Reshaping a nanobody against a MoaD/ThiS family protein

The target is a MoaD/ThiS family protein from Actinomycetota, possibly a single domain of it. The family is known for small sulfur carriers with a ubiquitin-like fold.

Target sequence: MIVKLRNPSRDVEVEGPALVSVVLEKLEINRESVLVIRNGEIIPNDTRLEDDDVIEIRPVISGGAFGPDPREASPHVGSEVPEP

Starting nanobody (VHH): QVQLQESGGGLVQPGSSLRLSCAASGFTFDEYFMHWVRQAPGKGPEWVSIISRSGTATNYATSVKGRFSISRDNPSKTLYLQMNSLRPEDSAVYYCARRDRGGVYLIENVDAFAYRGQGTQVTVSS

The predicted pose of the binder on its target:
């Protein structure tokens, strides 16, 4: 599968099939710090990925809804609790 | 024994198209992601494109997106690169390449290929 990463932007080749959680563990990524996206949709960590899947991993930015927007981030960018 | 043989290179004018082929043997071709890598004279290798085992997932270097198209035919064990709108900076030796299974690889890391062929020369000159 192809895994698209950010900060820095880079792409990784990972052998499937595998669970999202297993892929994140292999990449040494904390699953609580990221959103995983396939076909424009956020997918849960127990989703089974196939070898032909393309996924994007984006960091969770506090203070926003879904989808990060660093330009709108408050001085509390390090907060893990999203504001209502 | 793993063998990769590239063909289809040549001397062409800017704006031309070429189709490269890579004949694979000595391994189960449909079990591996395949790549194209290129190397211009006096420069380091540059990753160009990747294709998944079934051929449905692809990616490209920014410099070739929208102009190059990777494909494969698993029954014939053949990898292809369709190169359109060729530019002088596309001039290089083109290699098909394969990694070992089970690894986690940065796609652009040209030092992590286990095998590549002898290459085919593409020269784009006015």
């Amino acid at each position: 599968m192809i895994v698209k990463l950010r900060n820095p932007s880079r792409d990784v080749e990972v052998e499937g099939p595998a669970l999202v959680s297993v892929v994140l563990e292999k990449l040494e990524i904390n699953r609580e710090s990221v959103l995983v996206i396939r076909n424009g949709e956020i997918i849960p960590n127990d989703t089974r990925l196939e070898d032909d899947d393309v996924i994007e991993i984006r960091p969770v930015i506090s203070g926003g809804a879904f989808g990060p927007d660093p330009r709108e981030a408050s001085p509390h960018v390090g907060s893990e609790v999203p504001e209502p | 024994q793993v063998q990769l043989q590239e063909s289809g290179g040549g001397l062409v004018q800017p704006g031309s198209s070429l189709r490269l082929s890579c004949a694979a043997s000595g391994f189960t071709f449909d079990e591996y992601f395949m790549h194209w890598v290129r190397q211009a004279p006096g420069k380091g290798p540059e990753w160009v494109s990747i294709i998944s085992r079934s051929g449905t997932a692809t990616n490209y270097a920014t410099s070739v997106k929208g102009r190059f198209s990777i494909s494969r035919d698993n029954p014939s064990k053949t990898l292809y690169l369709q190169m359109n709108s060729l530019r002088p900076e596309d001039s290089a030796v083109y290699y098909c390449a394969r990694r070992d299974r089970g690894g986690v690889y940065l796609i652009e890391n040209v030092d992590a290929f286990a095998y590549r062929g002898q290459g085919t020369q593409v020269t784009v000159s006015s």

The site centres on the target strand from Arg10 to Val14, with Met1 and Ile2 alongside and Lys26 on a nearby helix. It is markedly acidic, with Asp11 and Glu13 on the strand and Glu15, Asp51 and Asp52 in loops. The binder's CDR3 pairs with the strand through backbone hydrogen bonds, CDR1 meets target Glu13, and CDR2 covers target Asp51 and Asp52. Numbering runs sequentially along each chain and follows no antibody scheme.

No experiment stands behind these structures or binding outcomes; all are predictions. Each step is made on and compared with the template, the best design so far, which is initially the starting nanobody.

1. The replacements are phenylalanine 33 to alanine in CDR1 and leucine 106 to glutamate in CDR3. The phenylalanine rests on target Met1, Glu13 and Asp51, the leucine on target Arg10. With both replacements present, the binder's predicted grip holds about steady, and the template stays. Ala33 only grazes target Glu13, while Glu106 forms a salt bridge with target Arg10. The new charge pair may offset the lost packing.

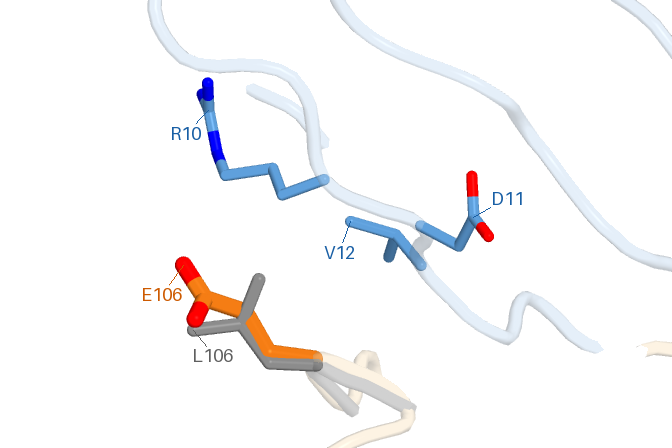
Leucine 106 to glutamate, with the old side chain gray, the new one orange, and target Arg10, Asp11 and Val12 blue. Only one of the repeated predictions is pictured each time, with dashes for its possible hydrogen bonds; the description keeps to bonds found in a majority of the models.

2. In CDR3, arginine 101 goes to glycine and tyrosine 105 to valine. The arginine brushes target Glu15; the tyrosine lies against target Glu13 and pairs with its backbone. The variant looks like a worse binder than the template in prediction and is dropped. Val105 keeps the backbone bond but loses the packing. That loss, or a loop loosened by glycine, could be responsible.

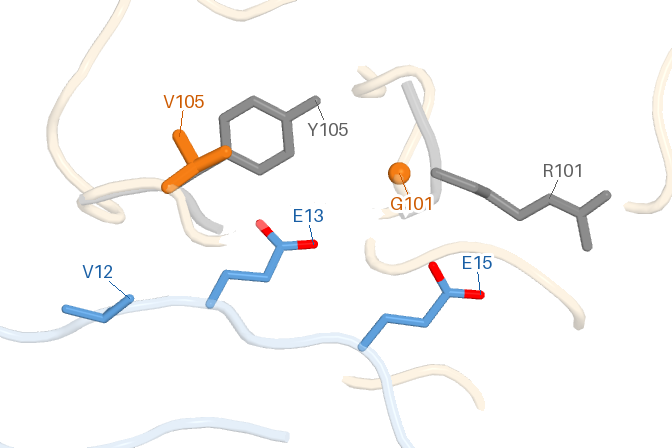
Tyrosine 105 to valine and arginine 101 to glycine, with target Val12, Glu13 and Glu15.

3. This step takes arginine 53 to threonine in CDR2 and leucine 106 to phenylalanine. The arginine forms a salt bridge with target Asp51, and the leucine leans on target Arg10. The modelled binder performs like the template, which is retained. Thr53 touches target Asp51 without the charge pairing, while Phe106 spreads across target Arg10 and Val12, perhaps in compensation.

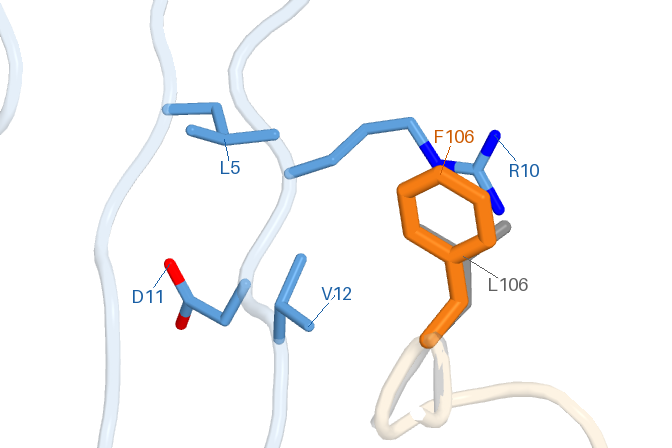
Leucine 106 to phenylalanine, with target Leu5, Arg10, Asp11 and Val12.

4. Asparagine 59 goes to glutamine in CDR2 and isoleucine 107 to glutamate in CDR3. The asparagine hydrogen-bonds to target Asp11; the isoleucine pairs with that residue's backbone and nestles among target Ile2, Asp11, Val12 and Glu13. With these replacements, the hold is expected to loosen greatly, and neither is kept. The binder cannot be placed reliably. A carboxylate between target acids is a plausible cause, though the glutamine may contribute.

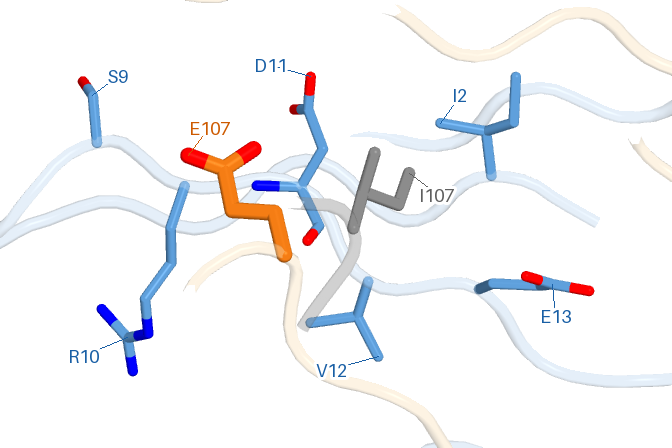
Isoleucine 107 to glutamate, with target Ile2 and Ser9 through Glu13.

5. Next come phenylalanine 33 to aspartate and leucine 106 to glutamate, removing the ring on target Met1, Glu13 and Asp51 and the leucine on target Arg10. The variant looks like a far worse binder in prediction and is discarded. It has no trustworthy docked position. Since it differs from step 1 only at position 33, the aspartate is implicated, probably through repulsion by target Glu13 and Asp51.

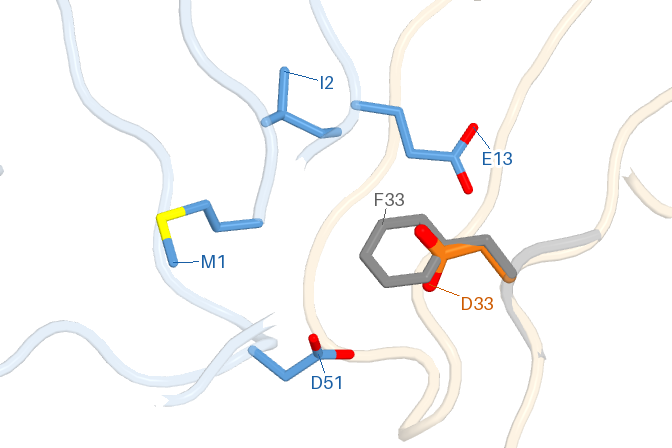
Phenylalanine 33 to aspartate, laid onto the earlier design's pose, with target Met1, Ile2, Glu13 and Asp51.

6. The sole replacement is glycine 103 to isoleucine, where CDR3 skims target Glu13, Val14 and Glu15. The binder bearing it is predicted to underperform the template and is set aside. Ile103 only brushes target Glu13, although binder Arg101 and Val104 gain packing on target Glu15 and Val14 respectively. These contacts do not explain the decline.

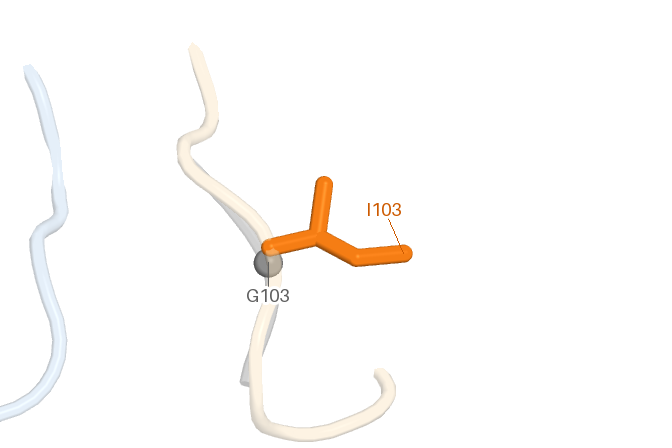
Glycine 103 to isoleucine, with no target residue near enough to draw.

7. Aspartate 100 goes to asparagine, at a CDR3 position with no persistent target contact. With the amide in place, the computed hold is about the same, and the template stands. Asn100 also makes no lasting contact, so this charge is probably too remote from the target's acids to matter much.

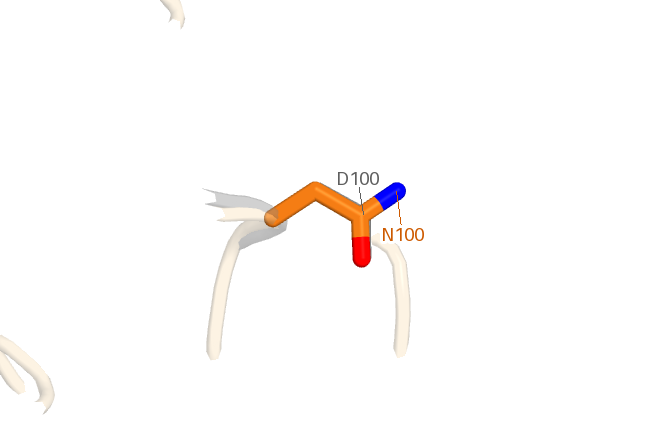
Aspartate 100 to asparagine, with no target residue within drawing range.

8. Leucine 106, which lies along target Arg10, goes to threonine. The variant looks like a weaker binder than the template in the model and is not adopted. Thr106 loses that packing and only grazes target Asp11 and Val12. It seems too short to reach the arginine, which leucine, glutamate and phenylalanine all engage.

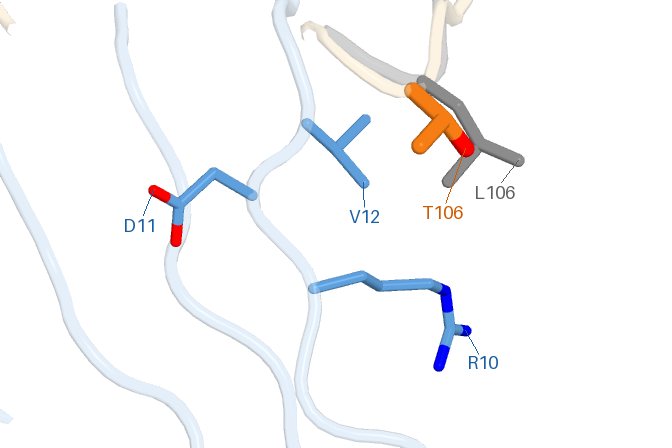
Leucine 106 to threonine, with target Arg10, Asp11 and Val12.

9. The replacements are arginine 53 to leucine and arginine 101 to tyrosine. The former arginine pairs with target Asp51, and the latter lightly touches target Glu15. This binder is expected to underperform the template, which stays. Leu53 and Tyr101 lie against those same acids, but the salt bridge is gone. Removing positive charge opposite so acidic a surface is the likely cost.

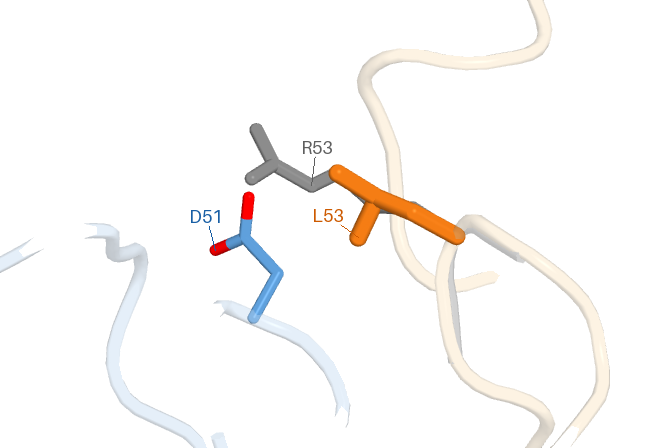
Arginine 53 to leucine beside target Asp51, with the old binder laid onto the new pose.

10. Serine 52 goes to asparagine in CDR2 and tyrosine 105 to alanine. The serine hydrogen-bonds to target Asp52, and the tyrosine covers target Glu13. With both replacements, the predicted hold loosens, so neither carries forward. Asn52 keeps contact but loses its hydrogen bond, and Ala105 retains only backbone pairing. Binder Ile50 and Ile107 also lose packing on target Glu13 and Ile2 respectively. Either replacement could be at fault.

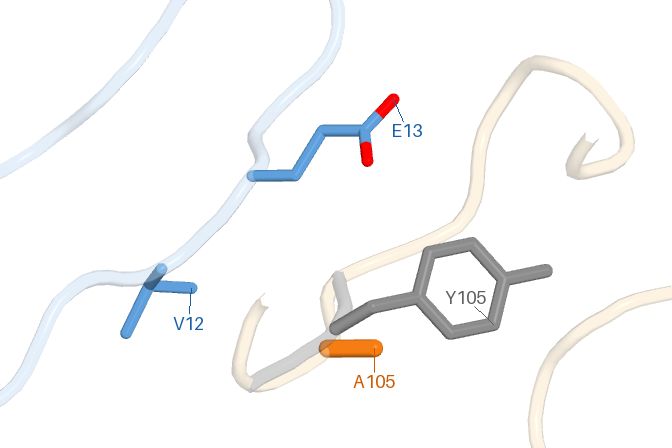
Tyrosine 105 to alanine, with target Val12 and Glu13.

11. Here arginine 101 to asparagine accompanies tyrosine 105 to alanine, altering the residues beside target Glu15 and Glu13. The variant looks like a far worse binder in prediction and is dropped. There is no dependable pose to interpret. Every variant lacking Tyr105 has fallen back, which suggests the ring matters, though it is never replaced alone.

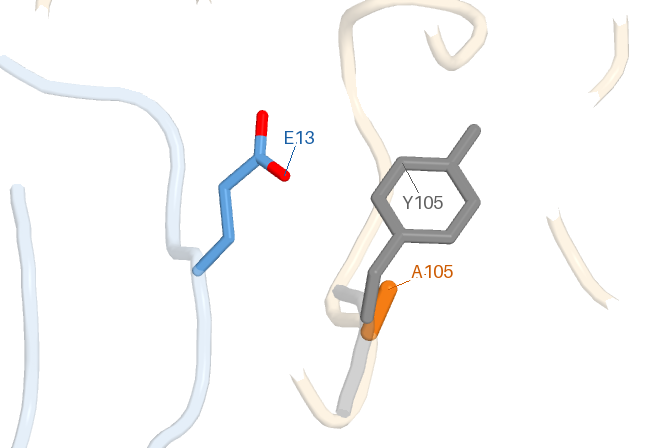
Tyrosine 105 to alanine, with target Glu13.

12. Arginine 53 goes to lysine and glycine 103 to valine. The arginine bridges to target Asp51, while the glycine skims target Glu13 through Glu15. The binder bearing both is computed to perform like the template, which remains. Lys53 keeps the bridge and also pairs with target Glu15, while Val103 hardly meets the target. Lysine appears a workable cation here, though opposing effects could be cancelling.

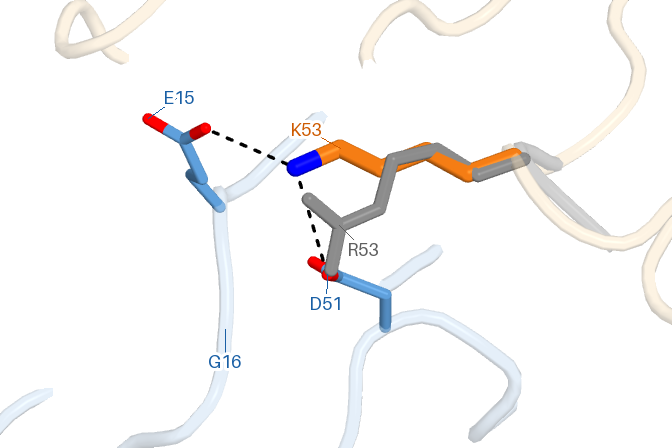
Arginine 53 to lysine, with target Glu15, Gly16 and Asp51.

13. Serine 52, which touches and hydrogen-bonds to target Asp52, goes to threonine. Provided threonine is present, the hold is predicted to tighten, and this design becomes the template. Thr52 preserves the hydrogen bond and reaches target Ile2. Binder Arg53 and Arg101 settle against target Glu15, and binder Arg99 against target Glu13. The added methyl probably improves the fit while leaving the hydroxyl available.

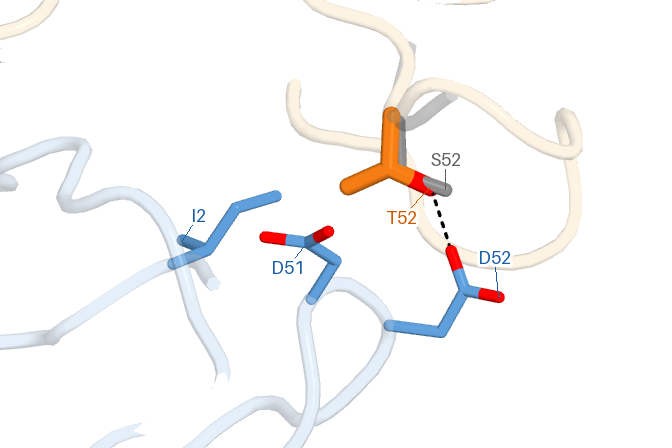
Serine 52 to threonine, with target Ile2, Asp51 and Asp52.

14. The replacement is isoleucine 107 to tyrosine, in the niche formed by target Ile2 and Asp11 through Glu13. The modelled variant looks like a far worse binder than the template and is discarded. No convincing arrangement of the complex emerges. Taken with step 4, this suggests a snug site that suits a compact hydrophobe and accommodates bulk or charge poorly.

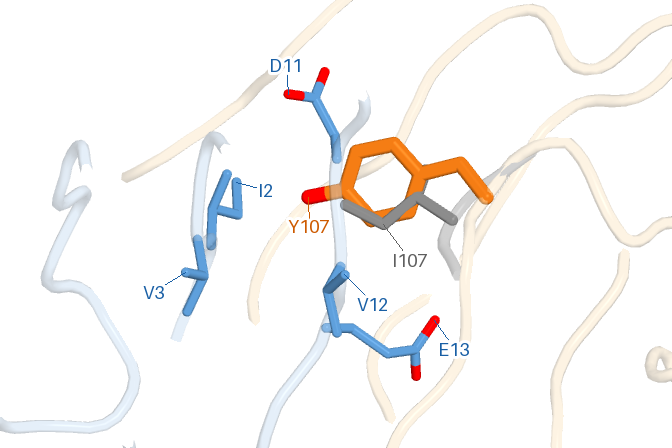
Isoleucine 107 to tyrosine, with target Ile2, Val3, Asp11, Val12 and Glu13.

15. Phenylalanine 33 goes to tyrosine and glycine 103 to isoleucine. In this template the ring rests on target Glu13 and Asp51, and the glycine skims target Glu13 through Glu15. The resulting binder is predicted to outperform the template, and both replacements carry forward. Tyr33 keeps the packing and hydrogen-bonds to target Asp51 and the backbone of target Met1, Val14 and Asp51. Ile103 makes scant contact and was unfavorable alone on the earlier template, so tyrosine is the likelier contributor, though it is not tested separately.

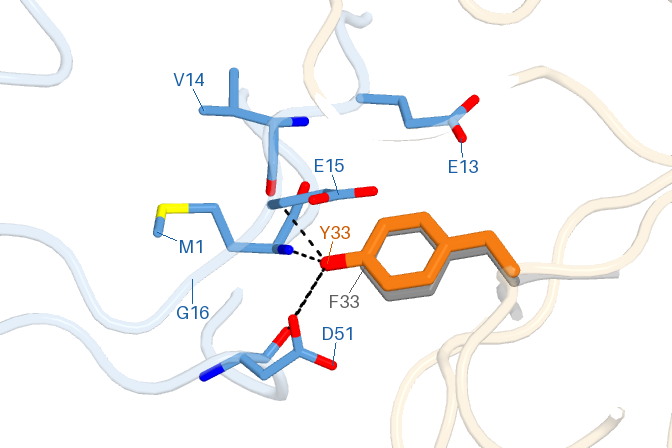
Phenylalanine 33 to tyrosine, with target Met1, Glu13 through Gly16, and Asp51.

16. In CDR2, isoleucine 50 goes to aspartate and serine 54 to arginine. The isoleucine sits against target Glu13, and the serine hydrogen-bonds to target Asp52. With this pair, the computed hold loosens sharply, and the template stays. The binder's placement becomes uncertain. Asp50 may repel target Glu13, or Arg54 may crowd a spot suited to serine; the effects cannot be separated.

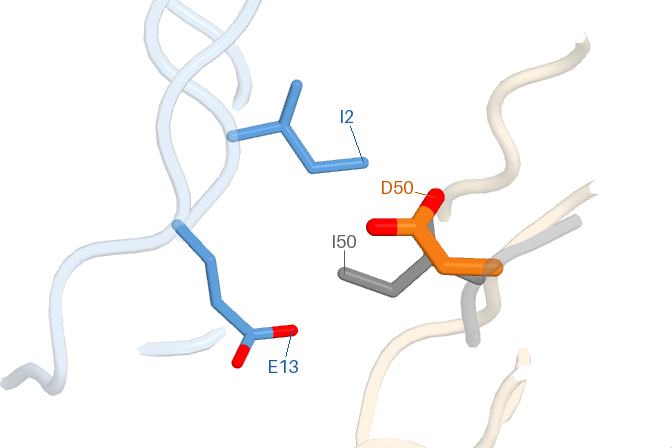
Isoleucine 50 to aspartate, with target Ile2 and Glu13.

17. This step combines aspartate 100 to asparagine with glycine 102 to histidine in CDR3. The aspartate has no lasting target partner, while the glycine makes a backbone hydrogen bond to target Glu15. The variant looks like a better binder in prediction and becomes the template. His102 keeps that bond and adds a side-chain hydrogen bond to the same glutamate. This plausibly explains the gain, since Asn100 stays out of contact and was neutral in step 7, although histidine is never tried alone.

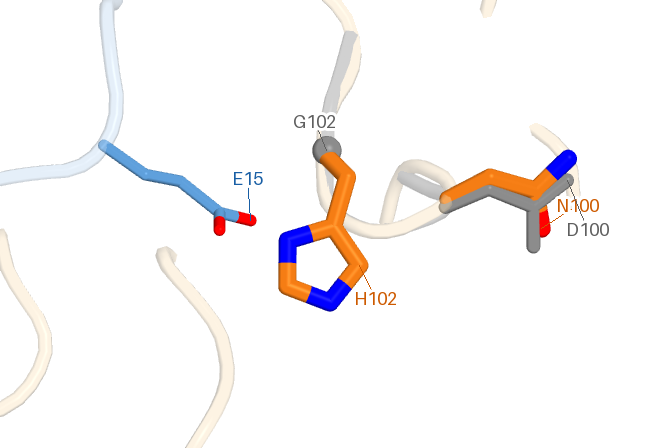
Glycine 102 to histidine and aspartate 100 to asparagine, with target Glu15.

18. Threonine 52, hydrogen-bonded to target Asp52, goes back to serine. The binder bearing serine is expected to underperform the template, so threonine stays. The hydrogen bond survives and binder Thr56 also bonds to target Asp52, but binder Arg53 loses a salt bridge with target Glu15. Together with step 13, this suggests the methyl helps position the surrounding loop.

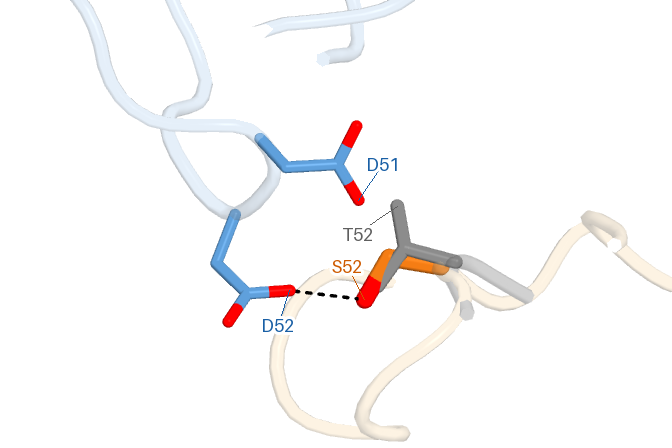
Threonine 52 to serine, with target Asp51 and Asp52.

19. Arginine 99 goes to lysine in CDR3, where the arginine lies against target Glu13 in a salt bridge. With lysine present, the predicted hold loosens, and arginine is retained. Lys99 keeps both the packing and the bridge, so the contacts leave the difference unexplained. The broader guanidinium group may simply offer better geometry.

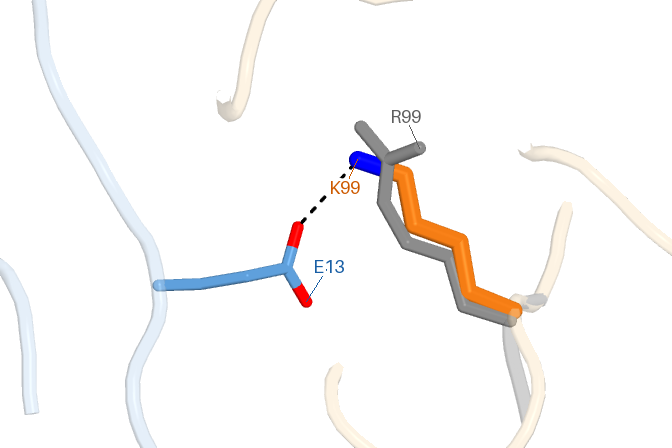
Arginine 99 to lysine, with target Glu13.

The best design overall is the template from step 17, carrying Tyr33, Thr52, Asn100, His102 and Ile103. It is predicted to bind far better than the starting nanobody, and its interface is modelled with confidence.

Final sequence: QVQLQESGGGLVQPGSSLRLSCAASGFTFDEYYMHWVRQAPGKGPEWVSIITRSGTATNYATSVKGRFSISRDNPSKTLYLQMNSLRPEDSAVYYCARRNRHIVYLIENVDAFAYRGQGTQVTVSS

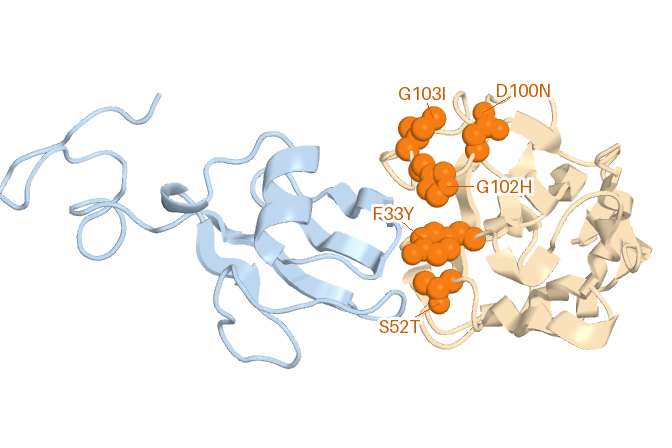
The whole final complex, with the target pale blue, the binder pale orange, and side chains that differ from the start as orange spheres.

The predictions favor a binder that pairs with the target's strand and surrounds its acids with cations and hydrogen-bond donors. Binder Tyr105 and Ile107 supply the backbone pairing, apparently best with a ring at 105 and a compact hydrophobe at 107, while position 106 needs enough length to reach target Arg10. Around target Glu13, the favored binder residues are Tyr33, His35, Ile50 and Arg99, the last preferred over lysine. Target Asp52 is met by small hydroxyl side chains at binder positions 52 and 54, with threonine preferred at 52. A cation at binder position 53 can span target Asp51 and Glu15, and binder Arg101 and His102 also engage that glutamate. Binder Asn100 and Ile103 show no benefit of their own.

The predictions argue against an acid at binder position 33, a bulky ring at 107 and a short side chain at 106. Less certainly, because the evidence comes from paired replacements, they also disfavor acids at 50 and 107, losing the ring at 105, and removing the positive charges at 53 and 101 together.